A leucine on one helix of the target offers its greasy side chain to an incoming binder, with a glutamate next door and an arginine a little farther along. The target is an ATPase AAA-type core domain-containing protein, possibly just one domain of it, and the binder is a 63-residue minibinder. Every structure and outcome here is computed, and none has been checked by experiment.

Target: MIGFLPVARRISPTAMSVMRNGVIMPEPIQDKIRDAIKQSEGLYHRLVLLVGENGSGKTTAIRDAAHALDADVINVNLALSTKLLELTAKQRALRLAELLGEVVENSAPVALLDNTEILFDHNLQQDPLRLLQSMSRNRCVVVSWNGTIRDNKLTYAEAGHPEYRRYDLTETLVVEIRQSIATGPVHWVRSA

Starting binder: DEEEKKKFMLRVLRRLLKKMDDDDDEDDEKNKKIRKLMENLKPALINDPPEAMKKLRELLKLF

This is the structural model for those sequences.
Amino acid sequence: MIGFLPVARRISPTAMSVMRNGVIMPEPIQDKIRDAIKQSEGLYHRLVLLVGENGSGKTTAIRDAAHALDADVINVNLALSTKLLELTAKQRALRLAELLGEVVENSAPVALLDNTEILFDHNLQQDPLRLLQSMSRNRCVVVSWNGTIRDNKLTYAEAGHPEYRRYDLTETLVVEIRQSIATGPVHWVRSA
Amino acid sequence: DEEEKKKFMLRVLRRLLKKMDDDDDEDDEKNKKIRKLMENLKPALINDPPEAMKKLRELLKLF
């Protein structure tokens, strides 16, 4: 069960394209998210990352997924700042995982997280991906992630940014979100 | 400790301000409350940290 998962940015076969009435139709992003949530049920860490750059539509996508699930989107910056505000720097670093768990404790069966920049604050001294993985043992966690897939690695932010991070693509489902190009070859429809 | 708390409050404000800039269709009444609290919060960060904390808690409730 815990073995190496092939490529963390795995997209279900139905996410590539569908032929209908003789026209190739791109699969809607919401179907990709639903498929990823379903696939996560068989994983040790039930984490789904919606990966895209600023302005790619991540907030709209996660809001629409929450609506379809009759659930709320959690603003992590807001929820964690409220809990961390009066703590010392040492207390914030020591209690971040506990407090993040409290933020999502009523979110079942799926927790939907947006606005997660606070997790990448170096002063909190935590690895955001490991935090998200650890909290996804008991429920599916869907997270908007400001970054890209580059050279088969997951990045957060850009090189040179103080909070820049790089991760190997293992044990995590990824749905890439990017704006379509108006006209392109048929094979480009496969990009997420 | 006191300086660290001020720096943390500033990072919280920066993240809140970024979200405000992203909300183009927001009602002016909410934004007016937010701007007023921000205007009062800045001097309190220097002169009255407990009051700055109180104002920041009020600001977080508006989001």

That leucine is L85. At the start, the binder meets it with F8 from its first helix and with M53 and L56 from its third. A script picks the edits, and each variant is built on and compared with the working design, the best so far.

The first variant combines K5R and R57A. The binder's K5 only grazes the target's R92, while R57 forms a salt bridge with the target's E86. Predicted affinity decreases relative to the working design. No reliable placement emerges. Losing the bridge could be responsible, but the two edits can't be separated.

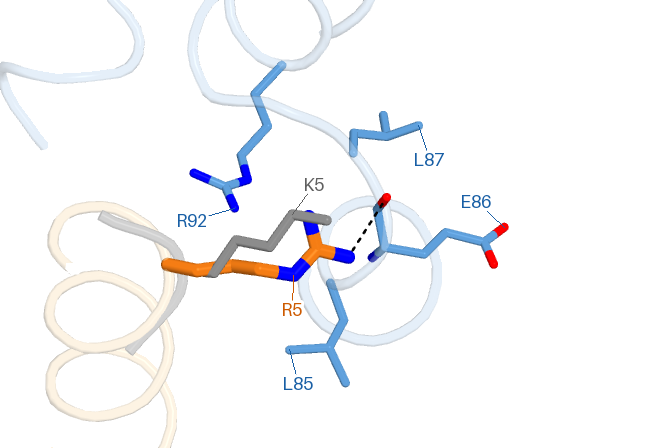
K5R near the target's L85, E86 and R92, with the old side chain in gray, the new one in orange and target residues in blue. In every panel, a dashed line is a polar contact in that particular model; the text counts only contacts that most of the models share.

F63L changes the binder's last residue, which rests against the target's L78. In the prediction, this variant performs about on par with the working design. Leucine keeps the contact, so an aromatic ring seems unnecessary here. F63 stays.

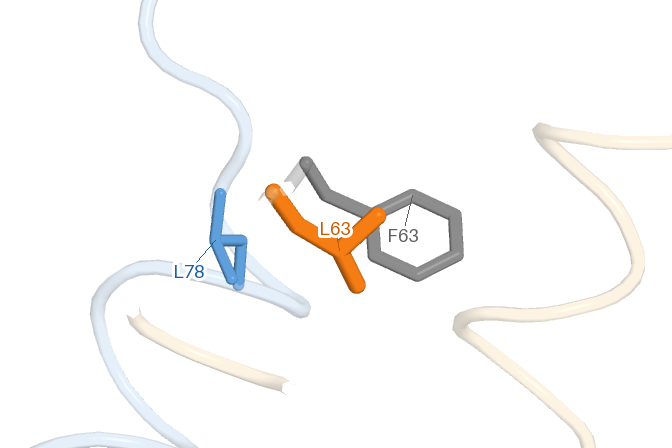
F63L beside the target's L78.

Next come R15E and L56W. R15 touches the target's I118 and pairs with D121, and L56 leans on L85. The modeled complex suggests much looser binding, with no dependable pose. Glutamate would bring negative charge toward D121, and tryptophan may crowd L85. Either could be the cause.

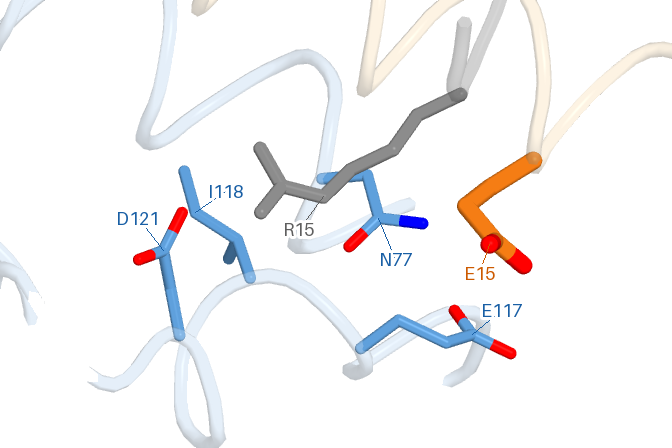
R15E with the target's N77, E117, I118 and D121.

F8M alters the ring nestled among the target's L84, L85 and R92. The predicted interaction loses a great deal of strength, and the binder's position becomes uncertain. Methionine is hydrophobic too, so this spot probably needs the shape of the flat, rigid ring as well.

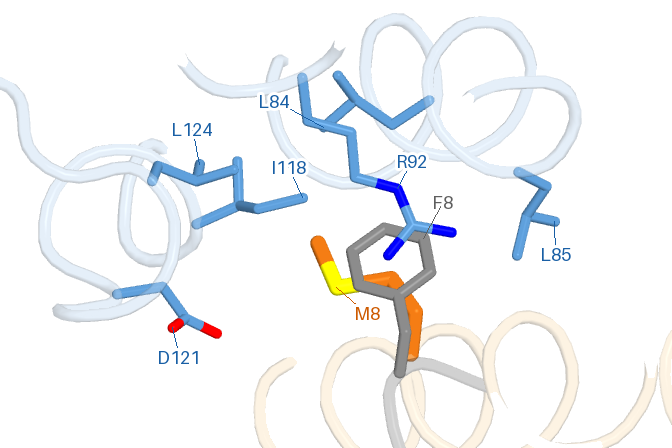
F8M among target residues including L84, L85 and R92.

L45A shortens a residue on the binder's second helix that has no lasting contact with the target. With this edit, affinity is expected to rise. Alanine doesn't reach the target either, but the binder's R15 gains a salt bridge to E163 and its L16 meets L78. The helices may settle differently, though the contacts don't show how. L45A joins the working design.

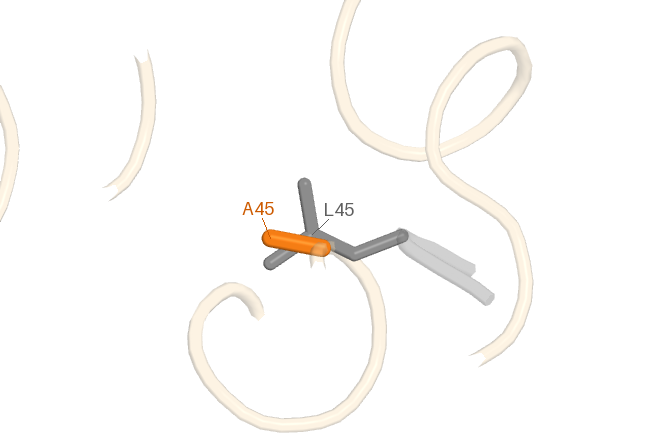
L45A, with no target residue close enough to draw.

E4H replaces a glutamate that touches the target's A89 and forms a salt bridge with R92. Predicted affinity drops sharply, and no convincing complex forms. Histidine is mostly neutral, so the missing charge pair is the likely reason.

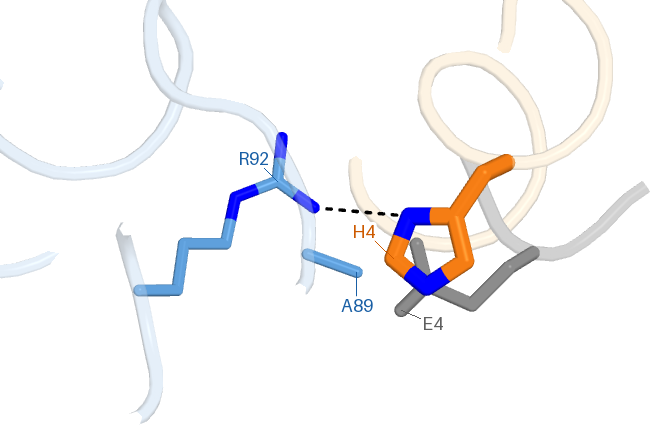
E4H near the target's A89 and R92.

F63Y adds a hydroxyl to the ring lying against the target's L78. The variant is predicted to perform worse than the working design. Tyrosine still touches L78. Elsewhere, the binder's K5 gains a hydrogen bond to the E86 backbone, R11 meets N123 but nears the like-charged R92, and R15 leaves N77. Since leucine was tolerated, this position may prefer a purely nonpolar group.

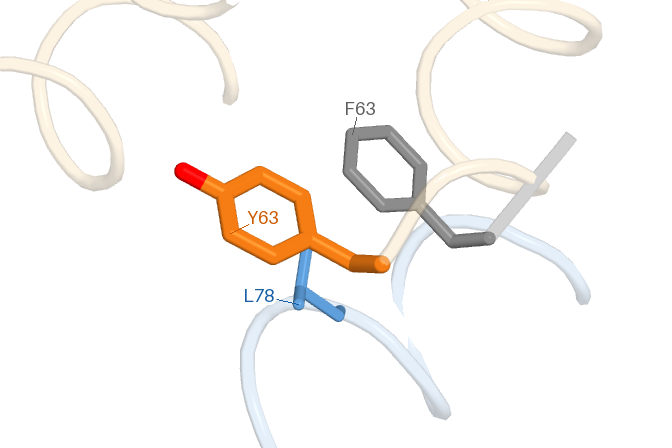
F63Y beside the target's L78.

L56E puts an acid in place of the leucine that meets the target's L85. The model suggests this loosens binding greatly, and it can't place the binder with confidence. Pressing a charge against a leucine probably costs water contacts and offers nothing in return.

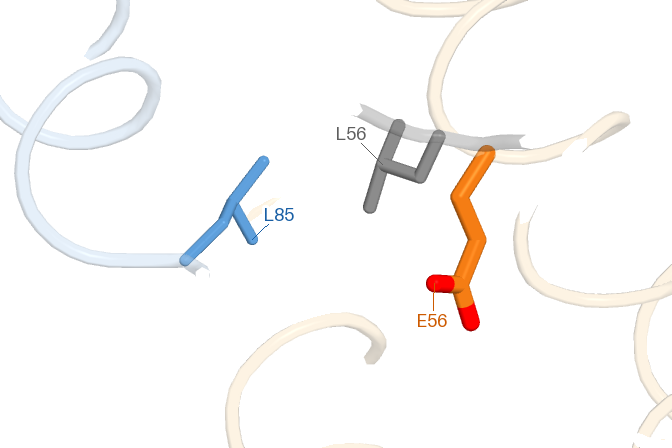
L56E beside the target's L85.

F8W arrives together with L60H. F8 sits among the target's L84, L85 and R92, and L60 now touches L78, S81 and L85. The computed interaction is far weaker, with no trustworthy pose. A larger ring and a more polar side chain could each disturb this largely hydrophobic surface.

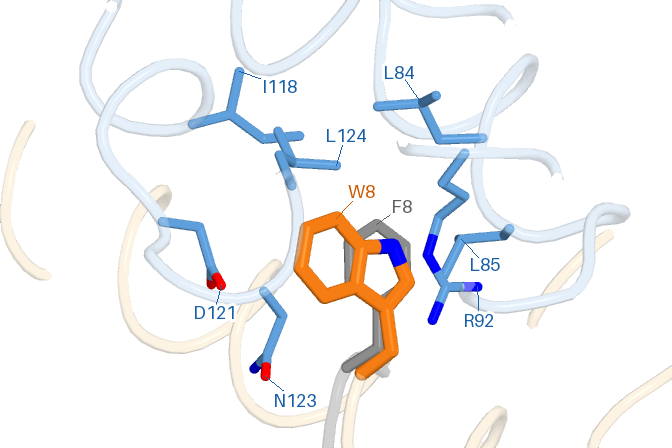
F8W among target residues including L84, L85 and R92.

R57Y swaps out the arginine that lies along the target's E86 and pairs with its charge. Should the binder carry it, its affinity is expected to fall. Tyrosine touches T82 instead, apparently a poor trade for the salt bridge. That fits the earlier result with R57A.

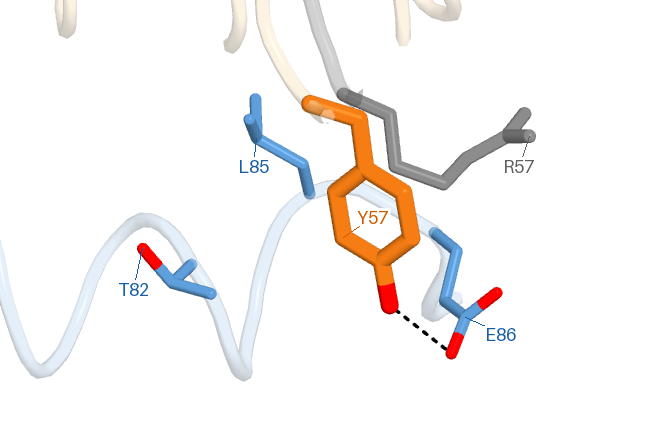
R57Y with the target's T82, L85 and E86.

K5Y and F8Y change both the lysine that brushes the target's R92 and the ring beside L84, L85 and R92. Predicted affinity is far below that of the working design. The binder adopts a different pose, in which neither tyrosine holds a contact with the target. A hydroxyl at position 8 may be unwelcome among the leucines, but K5Y could also contribute.

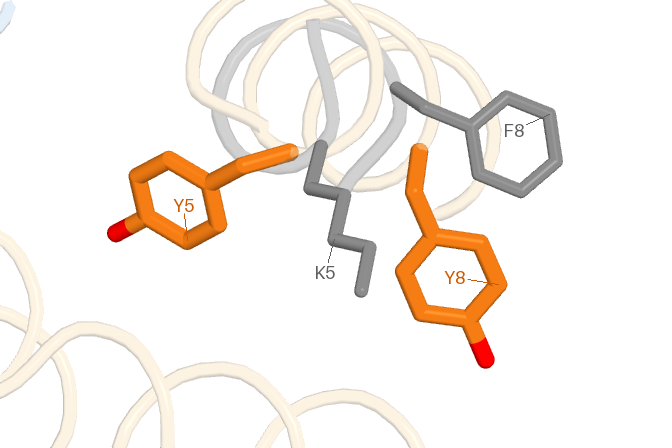
F8Y and K5Y, with the old binder laid onto the new pose and no target residue close enough to draw.

V12Y enlarges the valine that sits against the target's S81. This variant performs far worse in the prediction, and its placement is unreliable. The helix likely runs too close to the target here to fit a tyrosine.

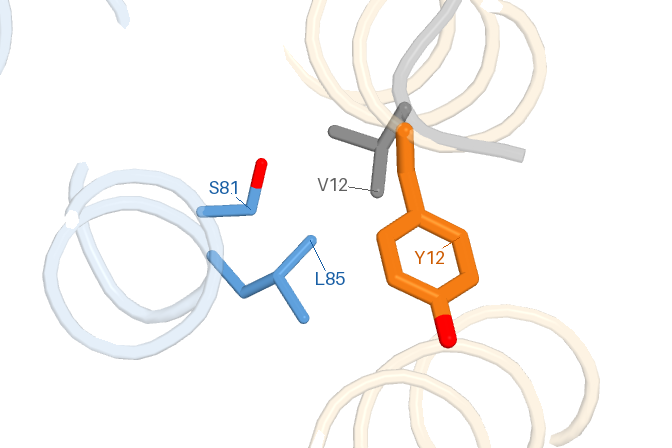
V12Y near the target's S81 and L85, with the variant laid onto the earlier design's pose.

R15W is paired with D24P. By now, R15 lies across the target's N77, E117, I118 and D121, with salt bridges to D121 and E163. D24, in a binder loop, has no regular partner on the target. The modeled complex suggests tighter binding. Tryptophan gives up the bridges but covers the same stretch from N77 to D121, while proline makes no lasting contact. The broad ring may cover that surface well, or proline may stiffen the loop, so neither gets sole credit. Both are carried forward.

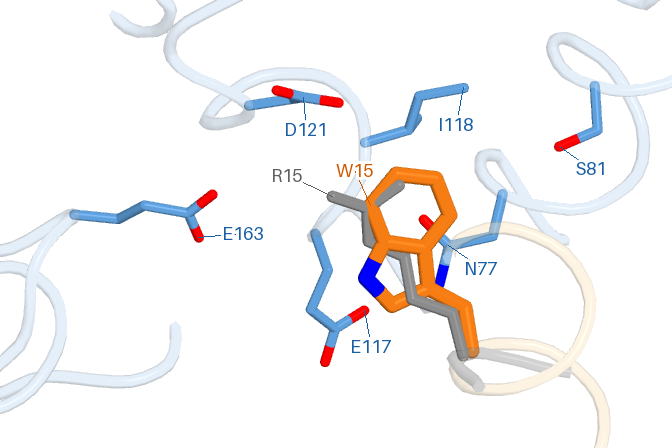
R15W with target residues including N77, E117, I118, D121 and E163.

E4D and F8E alter two residues that touch the target's R92, with E4 also meeting A89 and F8 meeting L84 and L85. The interaction is predicted to lose much of its strength, and no credible pose remains. Aspartate may be too short for the salt bridge, and glutamate is a poor partner for leucines.

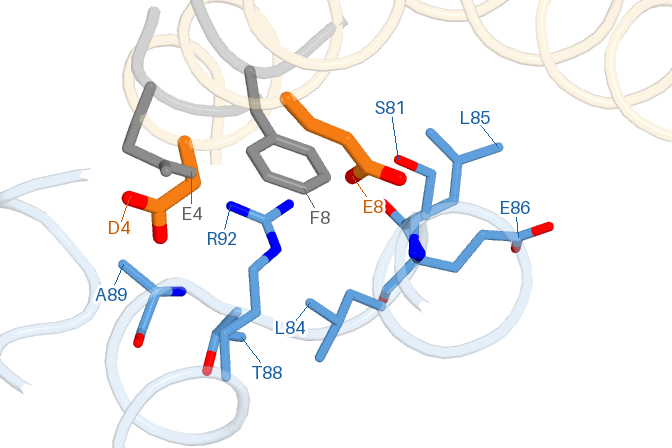
F8E and E4D near the target's L84, L85, A89 and R92, with the variant laid onto the earlier design's pose.

M9F replaces a methionine that only skims the target's L85. Affinity is expected to fall with this edit. The new ring finds no steady partner. The binder's E4 leaves A89 and R92 for a hydrogen bond to N123, F8 reaches I118, and R11 loses its packing against D121 while pairing with E163. The added bulk seems to shift the first helix.

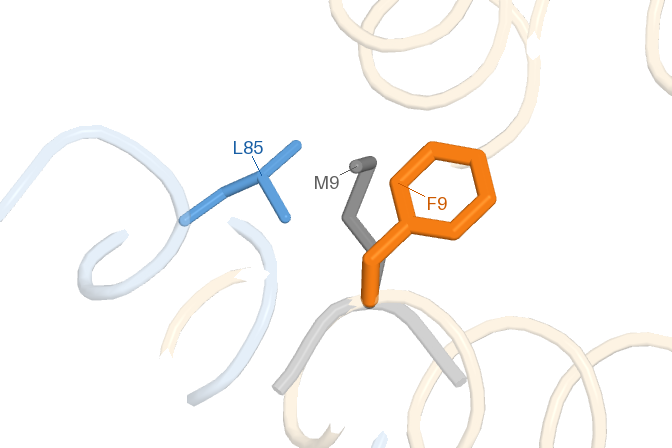
M9F near the target's L85.

K19S shortens a lysine that touches the target's N115 and sits close to the positively charged R63. Predicted affinity increases greatly over the working design. Serine keeps the N115 contact and hydrogen-bonds to N77. The backbone of the binder's W15 also bonds to N77, L16 settles against that same asparagine, and R11 touches N123. Removing the repulsion and the long side chain plausibly lets the helix sit closer. K19S is kept.

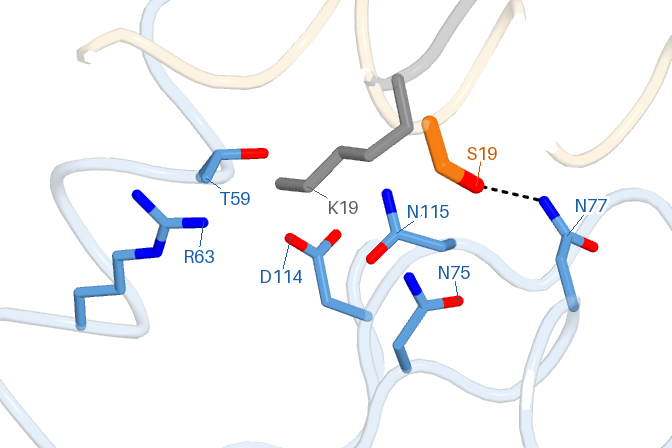
K19S with target residues including R63, N77 and N115.

L56G strips away the side chain that meets the target's L85. The variant is predicted to perform worse than the working design. Glycine makes no stable contact. The binder's K5 pairs with E86 and F8 reaches I118, but R11 no longer lies against D121 and N123 or near R92. Lost cover for L85 fits the other results at this position, and glycine may also destabilize the helix.

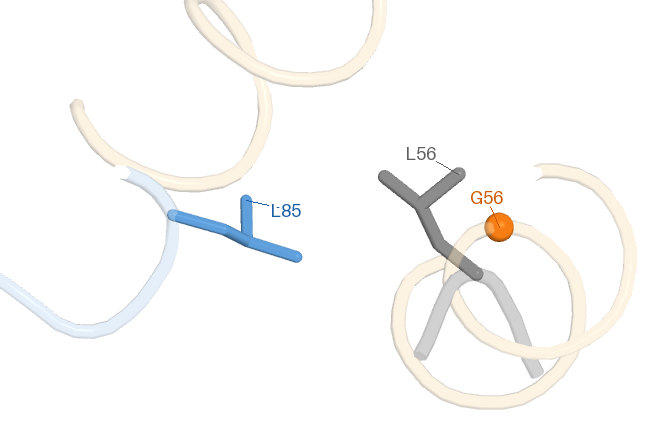
L56G beside the target's L85.

The best design overall carries L45A, R15W, D24P and K19S. It is predicted to bind far better than the starting binder, with a confidently modeled interface.

Final binder: DEEEKKKFMLRVLRWLLKSMDDDPDEDDEKNKKIRKLMENLKPAAINDPPEAMKKLRELLKLF

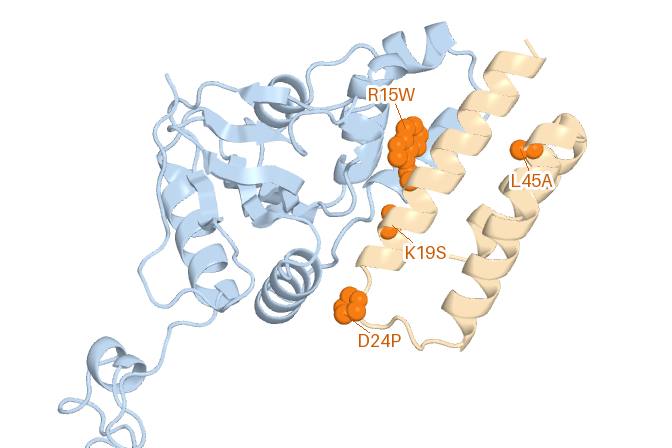
The final complex, with the target in pale blue, the binder in pale orange and the side chains that differ from the start as orange spheres.

So what does this target want? The predictions favor hydrophobic cover around its L85, supplied by the binder's F8, M53 and L56. Every variant that changed F8 or L56 fared worse, though several carried a second edit. Position 12 favors a compact side chain against the target's S81, and position 63 takes phenylalanine or leucine against L78.

Around that patch, the predictions favor complementary charges: the binder's E4 for the target's R92, R57 for E86 and R11 for D121. The final model also pairs the binder's R14 with E163, K18 with E117 and D23 with R63, and brings P24 against T59, though none of these contacts was tested alone. Near the target's N77, a small hydrogen-bonding residue suits position 19. Tryptophan fits at 15 in the company of P24, and alanine is favored at 45 despite making no contact.

The predictions argue against a positive charge beside the target's R63, an acid against L85, bulky rings at binder positions 9 and 12, and giving up the salt bridges to R92 and E86.